# Reading a nanobody interface against an Algimonas HPt domain

The starting design is a 118-residue nanobody (VHH), set against the helices of an HPt domain-containing protein from Algimonas.

Target sequence: MSERQIDFDHLNKYVGGDVALTREIFGLFVHQTEMWGRGLDPASDDDVWESVTHSLKGSAKAVGAVNLATLCEAAEALVGDKRRMGARDVAVQNIEFAIEQIRTEIQRWEHAQSLKDLRGE

Starting nanobody: QVQLVESGGGLVQPGGSLRLSCVDSRSLDDYAILNWYRQAPGKERELVAALLLGGLTIYADSVKGRFTISRDNAKNTVYLQMRDLKPEDTAVYYCNLEPVDLGEEDPWGQGTQVTVSS

Backbone model:
Amino acid sequence: MSERQIDFDHLNKYVGGDVALTREIFGLFVHQTEMWGRGLDPASDDDVWESVTHSLKGSAKAVGAVNLATLCEAAEALVGDKRRMGARDVAVQNIEFAIEQIRTEIQRWEHAQSLKDLRGE
Amino acid sequence: QVQLVESGGGLVQPGGSLRLSCVDSRSLDDYAILNWYRQAPGKERELVAALLLGGLTIYADSVKGRFTISRDNAKNTVYLQMRDLKPEDTAVYYCNLEPVDLGEEDPWGQGTQVTVSS
Repeated sequence: MSERQIDFDHLNKYVGGDVALTREIFGLFVHQTEMWGRGLDPASDDDVWESVTHSLKGSAKAVGAVNLATLCEAAEALVGDKRRMGARDVAVQNIEFAIEQIRTEIQRWEHAQSLKDLRGE
Repeated sequence: QVQLVESGGGLVQPGGSLRLSCVDSRSLDDYAILNWYRQAPGKERELVAALLLGGLTIYADSVKGRFTISRDNAKNTVYLQMRDLKPEDTAVYYCNLEPVDLGEEDPWGQGTQVTVSS
């Protein structure tokens, strides 16, 4: 299904359609999700789990990725009494899939800009 | 909800400088985006500068090269350093800190007046 994961109206509040700034924000997102994604481990202590999911949520909000932000918020709550067997494993799978969807949208956006450049558009 | 407090505004001559401060009781790492906005009389509030988690800074075209947004985590303070001020910079300046947590409102402070006049 082709539901957009990136909120371009949100981004345009900051970049106003500037392609170079948009590319910088997308690069930041990819870098941050690679960095924090390495720490996304169901076996982590509660403090580490909270820190990593909190940081991923912040990365999601920066690009207006509401679905990813919602998944990260739900994951962040899986500590203490709410840490149930298998819940973090499901959260990781859902978060990783959402990140891949966003990266695919970024790649599509990059290809569209490259085609414009080649055509002189 | 803890209220944001802006300060550092005032009356200044064209070409002058001011540094605005925005203090919050929470760690600045609880916010995804740290913003400064301004609102001139009769105009809509406009974005002046943003500092994203990760360090990327964004500025309105009208202030690029003259304004610098920064943060001091130890003081939970966001700054807007304004240089080479012009009459068109006259406005009430507001900070707005966008929380990482989805259930929280984006707080607005009361604002601080900047007046650039000869």

Numbering runs sequentially along each chain, not by an antibody scheme. The binder's Ile33, Leu47, Ala50, Ile58 and Glu98 surround the target's Tyr14. CDR2 lies along the target's Glu24, Ile25 and Leu28, while CDR3 reaches from its His54 to its Glu73. Every structure and every change in binding described here is computed, not measured.

## 1. L56K and E98Q

Q: The binder's Leu56 rests against the target's Glu24, Ile25 and Leu28, and its Glu98 hydrogen-bonds to Tyr14. What do lysine and glutamine do in their places?

A: The pair is predicted to impair binding, and no reliable pose emerges. Lysine may suit the largely nonpolar patch poorly, but the two effects cannot be separated.

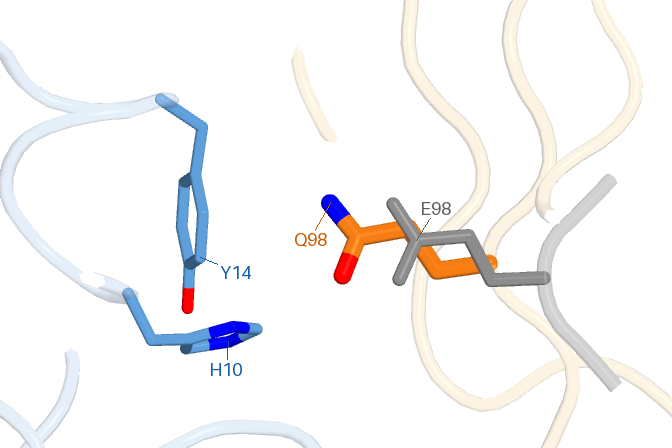
E98Q near the target's His10 and Tyr14, with the old side chain gray, the new one orange and target residues blue. Here and below, any dashes link polar atoms that lie close in one sampled model; the text counts only contacts that most of the models share.

## 2. P99V

Q: The binder's Pro99 hydrogen-bonds through its backbone to the target's Lys61. How does valine fare?

A: It brings a predicted gain, and this variant becomes the current lead. The same bond persists, so contacts offer no explanation. Removing proline's ring may let CDR3 settle more comfortably.

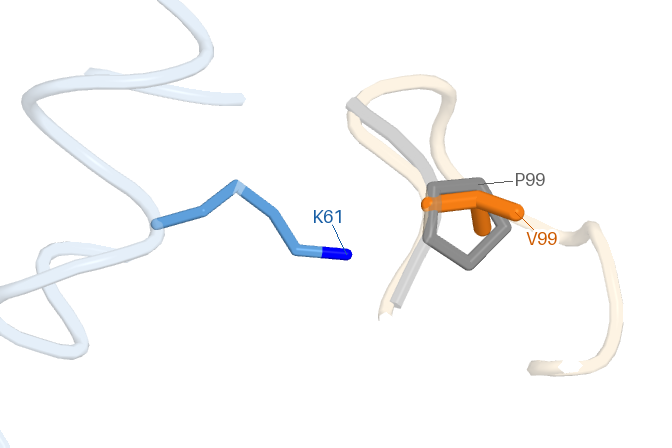
P99V beside the target's Lys61.

## 3. D30G

Q: Asp30, in CDR1, only grazes the target's His54. What happens with glycine?

A: Predicted binding is weaker. Contact with His54 remains marginal, so the cause may lie within the loop, which glycine could make more flexible.

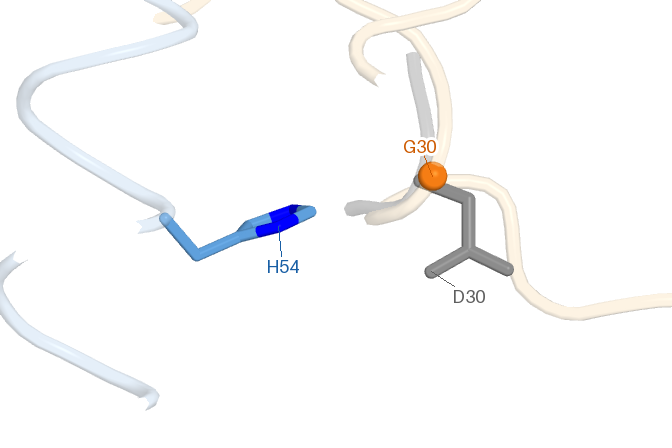
D30G near the target's His54.

## 4. D30N

Q: What if that same Asp30, at the fringe of the target's His54, becomes asparagine?

A: The predicted effect is positive, and the current lead now carries D30N with P99V. Asn30 still hardly reaches His54, but the binder's Asn35 gains a hydrogen bond and close contact with Tyr14, and its Glu98 forms a salt bridge to Lys13. The benefit seems indirect. Losing the charge cannot be the whole story, since glycine loses it too.

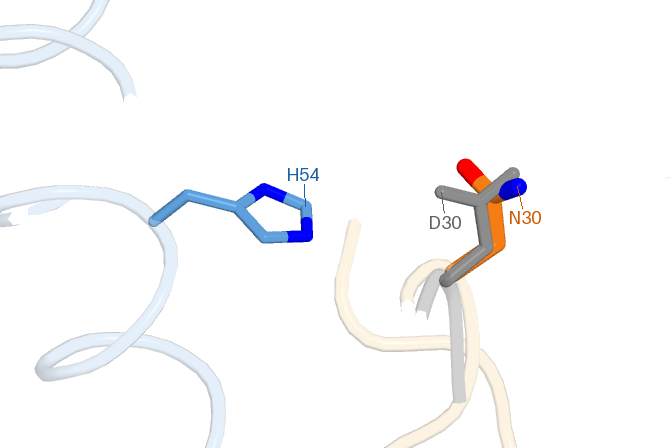
D30N near the target's His54.

## 5. L56S

Q: The binder's Leu56 covers the target's Glu24, Ile25 and Leu28. How does serine compare?

A: The predicted loss is large. Ser56 merely brushes Glu24 and Leu28, and the binder's Ile58 leaves Leu21. A backbone hydrogen bond gained between the binder's Leu53 and Gln32 does not compensate. This patch probably needs a sizeable nonpolar cover.

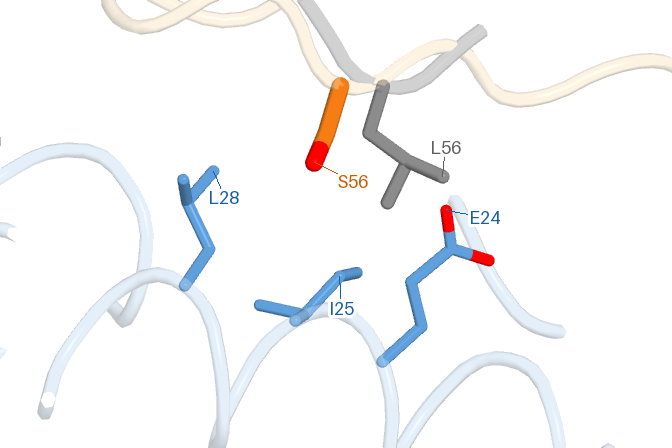
L56S with the target's Glu24, Ile25 and Leu28.

## 6. N35D and V100A

Q: The binder's Asn35 touches and hydrogen-bonds to the target's Tyr14, while its Val100 lies against His54, Lys57 and Gly58. What follows from aspartate and alanine?

A: Predicted binding is far weaker, and the complex cannot be placed with confidence. Aspartate may bring an unwelcome charge near Tyr14, and alanine may leave a gap, but neither is tested alone.

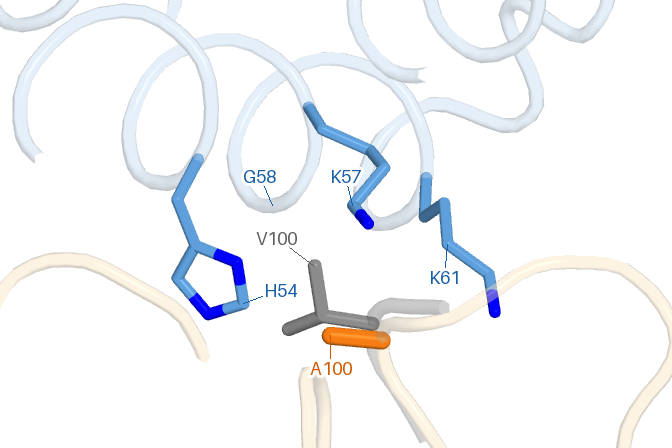
V100A with the target's His54, Lys57, Gly58 and Lys61.

## 7. D101W

Q: The binder's Asp101 forms a salt bridge with the target's Lys57, but also sits near the like charges of Glu73 and Glu76. What does tryptophan make of this?

A: The result is a large predicted loss, with no dependable pose. Any relief from repulsion is probably outweighed by losing the salt bridge, by the ring's bulk, or by both.

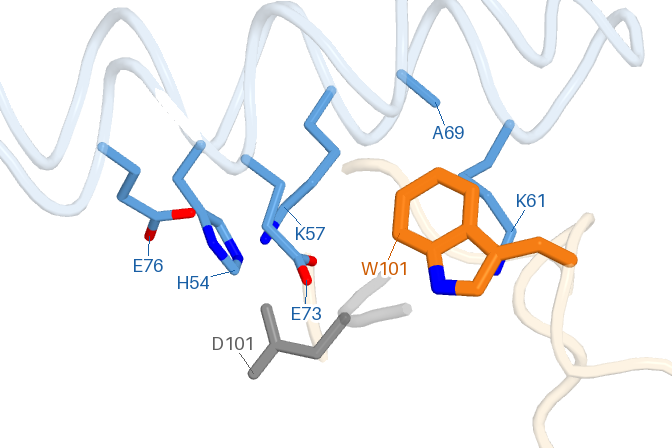
D101W laid onto the earlier design's pose, near the target's Lys57, Glu73 and Glu76.

## 8. L102A

Q: The binder's Leu102 nestles against the target's Lys61, Ala69, Thr70 and Glu73, with a backbone hydrogen bond to Glu73. How does alanine do?

A: It is predicted to impair binding severely. Only a faint touch on Glu73 remains at this position, and the binder's Asn35 loses its packing with Tyr14. Leucine's reach probably anchors this part of CDR3.

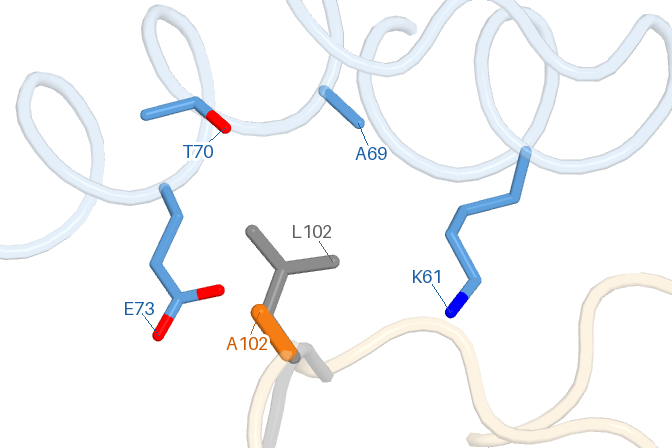
L102A with the target's Lys61, Ala69, Thr70 and Glu73.

## 9. L52F and G55L

Q: In CDR2, Leu52 touches the target's Ile25, and Gly55 makes no lasting contact. What comes of phenylalanine and leucine?

A: The predicted gain is large, and both replacements join the current lead. Phe52 spans the target's Tyr14, Ile25 and Ala62, and Leu55 meets Leu28. The binder's Leu53 adds Ser59, its Ile58 trades Leu21 for Ile25, and its Leu102 lets go of Lys61. Burying more nonpolar surface is the likely reason, though the credit belongs to the pair.

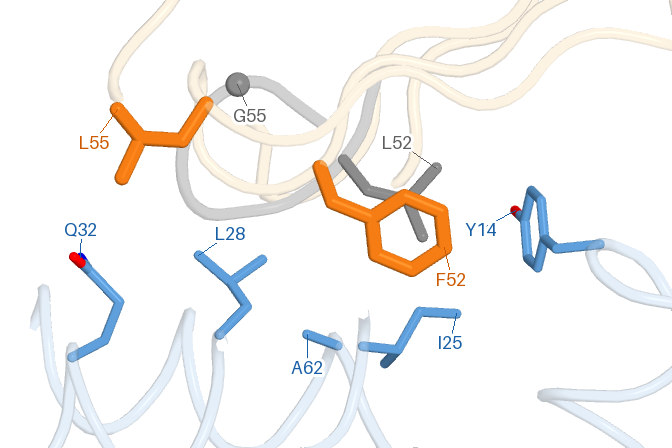
L52F and G55L with the target's Tyr14, Ile25, Leu28 and Ala62.

## 10. F52W

Q: The binder's Phe52 sits among the target's Tyr14, Ile25 and Ala62. What is the effect of tryptophan?

A: The predicted effect is negative. Trp52 keeps those partners and adds Leu11, and the binder's Leu102 regains Lys61, but its Ile58 loses Tyr14. The larger ring may crowd its neighbours.

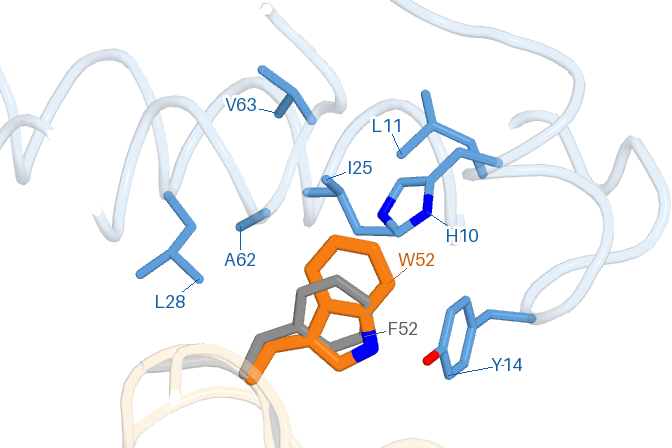
F52W with the target's Leu11, Tyr14, Ile25 and Ala62.

## 11. L53S

Q: The binder's Leu53 fits against the target's Leu28, Gly58, Ser59 and Ala62. What does serine change?

A: There is a predicted loss. Ser53 only skims Leu28 and Gln32, probably leaving unfilled the space that leucine occupies.

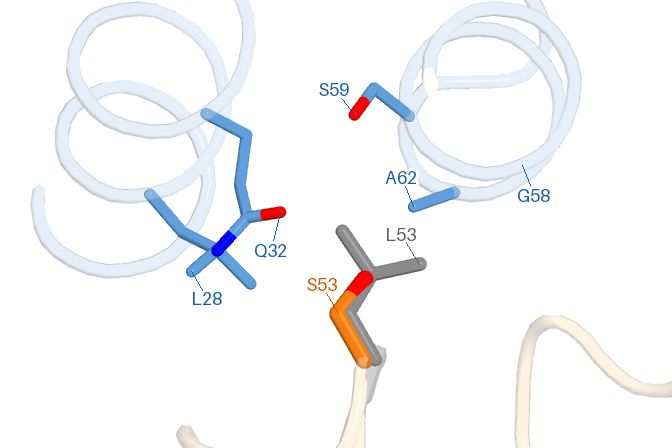
L53S with the target's Leu28, Gln32, Gly58, Ser59 and Ala62.

## 12. I33R

Q: Ile33, in CDR1, leans on the target's Tyr14. How is arginine received?

A: Predicted binding is much weaker. Arg33 contacts and hydrogen-bonds to His10 and Tyr14, and also bonds to the backbone of Lys61. However, the binder's Asn35 loses its hold on Tyr14, and its Ala32 leaves Gly58. New hydrogen bonds apparently cannot pay for forcing a long, charged side chain into this spot.

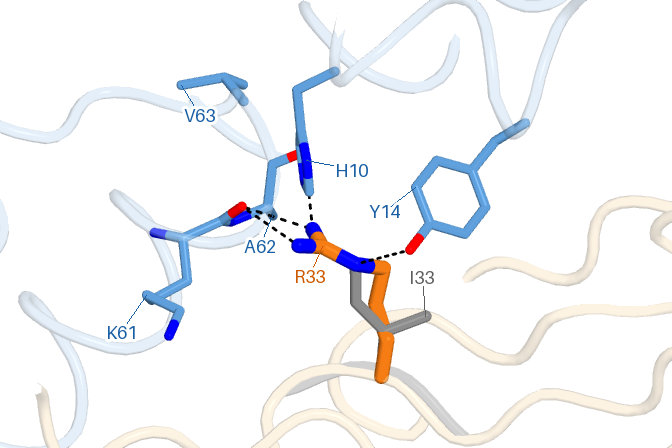
I33R with the target's His10, Tyr14 and Lys61.

## 13. F52S

Q: Back at the binder's Phe52, between the target's Tyr14, Ile25 and Ala62, what does serine do?

A: It brings a large predicted loss. Ser52 scarcely reaches Ala62, and its neighbours rearrange. Ile33 picks up the target's Ala62, and Leu53 gains Ile25 and a backbone bond to Gln32 while leaving Gly58. Leu56 loses Leu28, and Ile58 loses Ile25. Taken with tryptophan, this suggests a space about the size of phenylalanine.

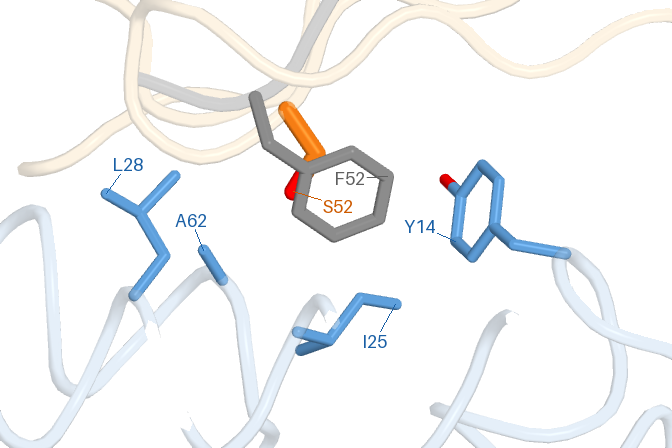
F52S with the target's Tyr14, Ile25, Leu28 and Ala62.

## 14. A32V

Q: The binder's Ala32 lies against the target's Gly58. What difference does valine make?

A: Predicted binding is essentially unchanged, and the current lead stays. Val32 adds Lys61 and Ala62, and the binder's Leu102 regains Lys61, while its Leu53 loses Ser59. These shifts may simply cancel.

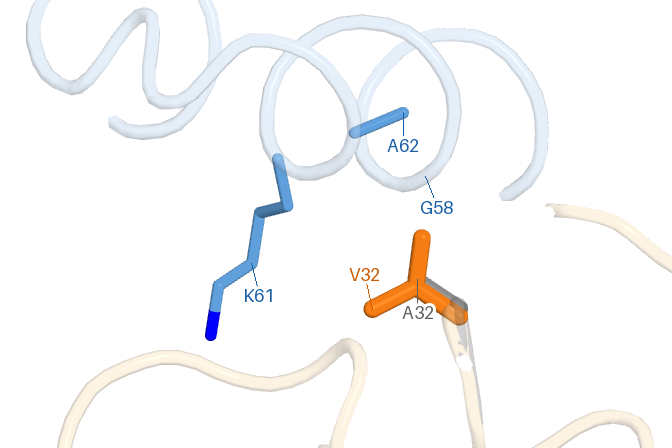
A32V with the target's Gly58, Lys61 and Ala62.

## 15. L53A

Q: How does alanine compare with the binder's Leu53 against the target's Leu28, Gly58, Ser59 and Ala62?

A: It is predicted to impair binding. Ala53 makes only glancing contact with Leu28 and Gln32, though the binder's Leu102 recovers Lys61. Since alanine and serine both fall short, lost bulk is a likelier cause than polarity.

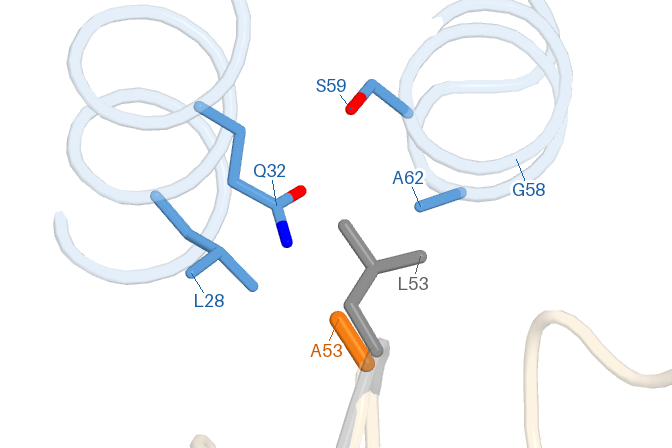
L53A with the target's Leu28, Gln32, Gly58, Ser59 and Ala62.

## 16. D29T

Q: The binder's Asp29 makes a backbone hydrogen bond to the target's His54. What happens with threonine?

A: The predicted effect is neutral, so the replacement is not kept. The bond survives, as expected of one that uses the main chain. Elsewhere, the binder's Leu55 gains Gln32 and its Ile58 loses Tyr14.

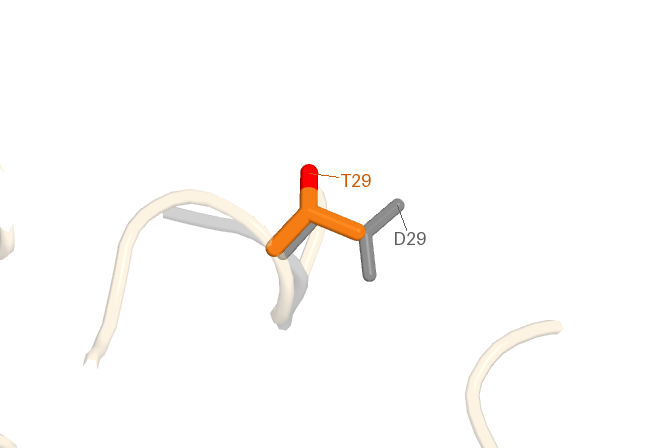
D29T, with no target residue close enough to be drawn.

## 17. L102M

Q: The binder's Leu102 now touches the target's Ala69, Thr70 and Glu73, with its backbone bonded to Glu73. How does methionine fare?

A: There is no clear predicted gain or loss, and leucine stays. Met102 drops Thr70 but keeps Ala69, Glu73 and the hydrogen bond. It seems to supply the nonpolar reach that alanine lacks.

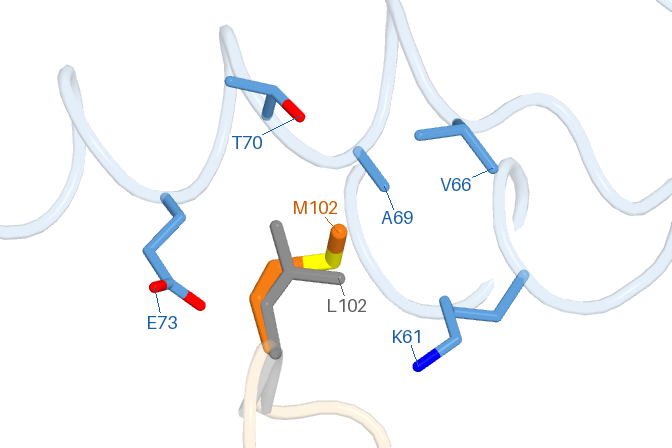
L102M with the target's Ala69, Thr70 and Glu73.

## 18. I58R

Q: The binder's Ile58 bridges the target's Tyr14 and Ile25. What does arginine do there?

A: Predicted binding weakens. Arg58 touches Leu21 instead, and the binder's Phe52 loses Ala62. Although the target's Glu24 is nearby, no salt bridge appears, so nonpolar contact seems to be given up for little return.

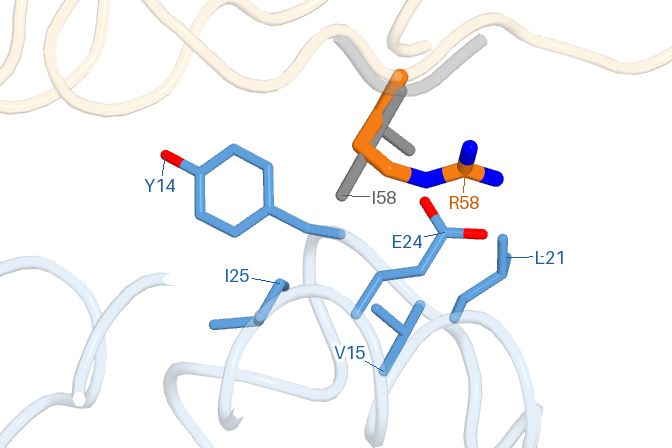
I58R with the target's Tyr14, Leu21, Glu24 and Ile25.

## 19. A50G and V100L

Q: The binder's Ala50 touches the target's Tyr14, and its Val100 meets His54, Lys57 and Gly58. What results from glycine and leucine?

A: Together they give a predicted loss. Gly50 has no persistent contact, and Leu100 keeps His54 and Lys57 but not Gly58. The binder's Ala32 shifts from Gly58 to Lys61, its Leu53 loses Ser59, and its Asp101 is no longer close to Glu76. Either replacement could be loosening the fit.

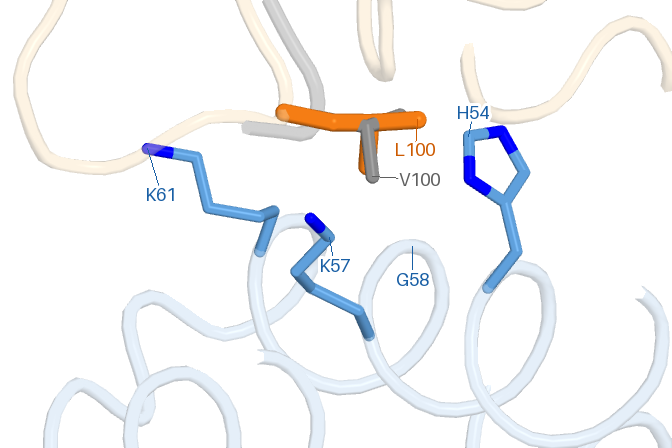
V100L with the target's His54, Lys57, Gly58 and Lys61.

## What this target wants

The best design comes from trial 9 and carries D30N, L52F, G55L and P99V. Its modelled interface is confident, and its predicted binding is far stronger than the starting design's.

Final nanobody: QVQLVESGGGLVQPGGSLRLSCVDSRSLDNYAILNWYRQAPGKERELVAALFLGLLTIYADSVKGRFTISRDNAKNTVYLQMRDLKPEDTAVYYCNLEVVDLGEEDPWGQGTQVTVSS

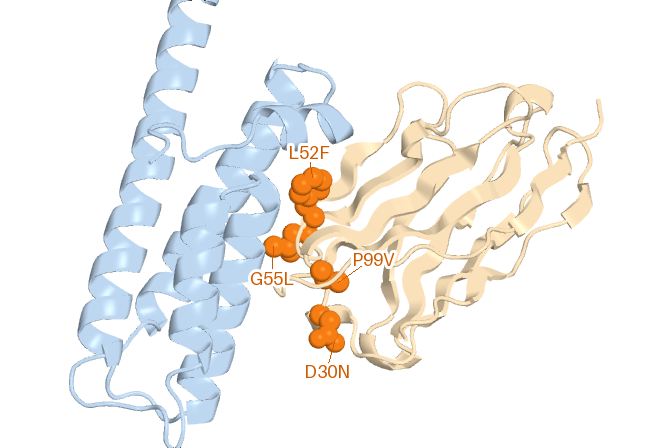
The final complex, with the target pale blue, the binder pale orange and side chains that differ from the start as orange spheres.

The predictions favor a well-fitted nonpolar cover over the target's Tyr14, Ile25, Leu28 and Ala62. On the binder, that means phenylalanine at 52, leucine at 53 and 56, and isoleucine at 33 and 58. Leu55 extends the cover, though it is tested only alongside Phe52.

In CDR3, they favor valine over proline at 99, aspartate at 101 facing the target's Lys57, and a long nonpolar side chain, leucine or methionine, at 102. The binder's Asn35, Ala50, Glu98 and Val100 seem worth keeping, but are changed only in pairs. In CDR1, asparagine is preferred at 30, while 29 and 32 tolerate the modest replacements tried.

The predictions argue against shrinking binder positions 52, 53, 56 or 102, and against glycine at 30, arginine at 33 or 58, and tryptophan at 52 or 101. Extra contacts are no guarantee of a predicted gain, especially when they cost a neighbour its hold on the target's Tyr14.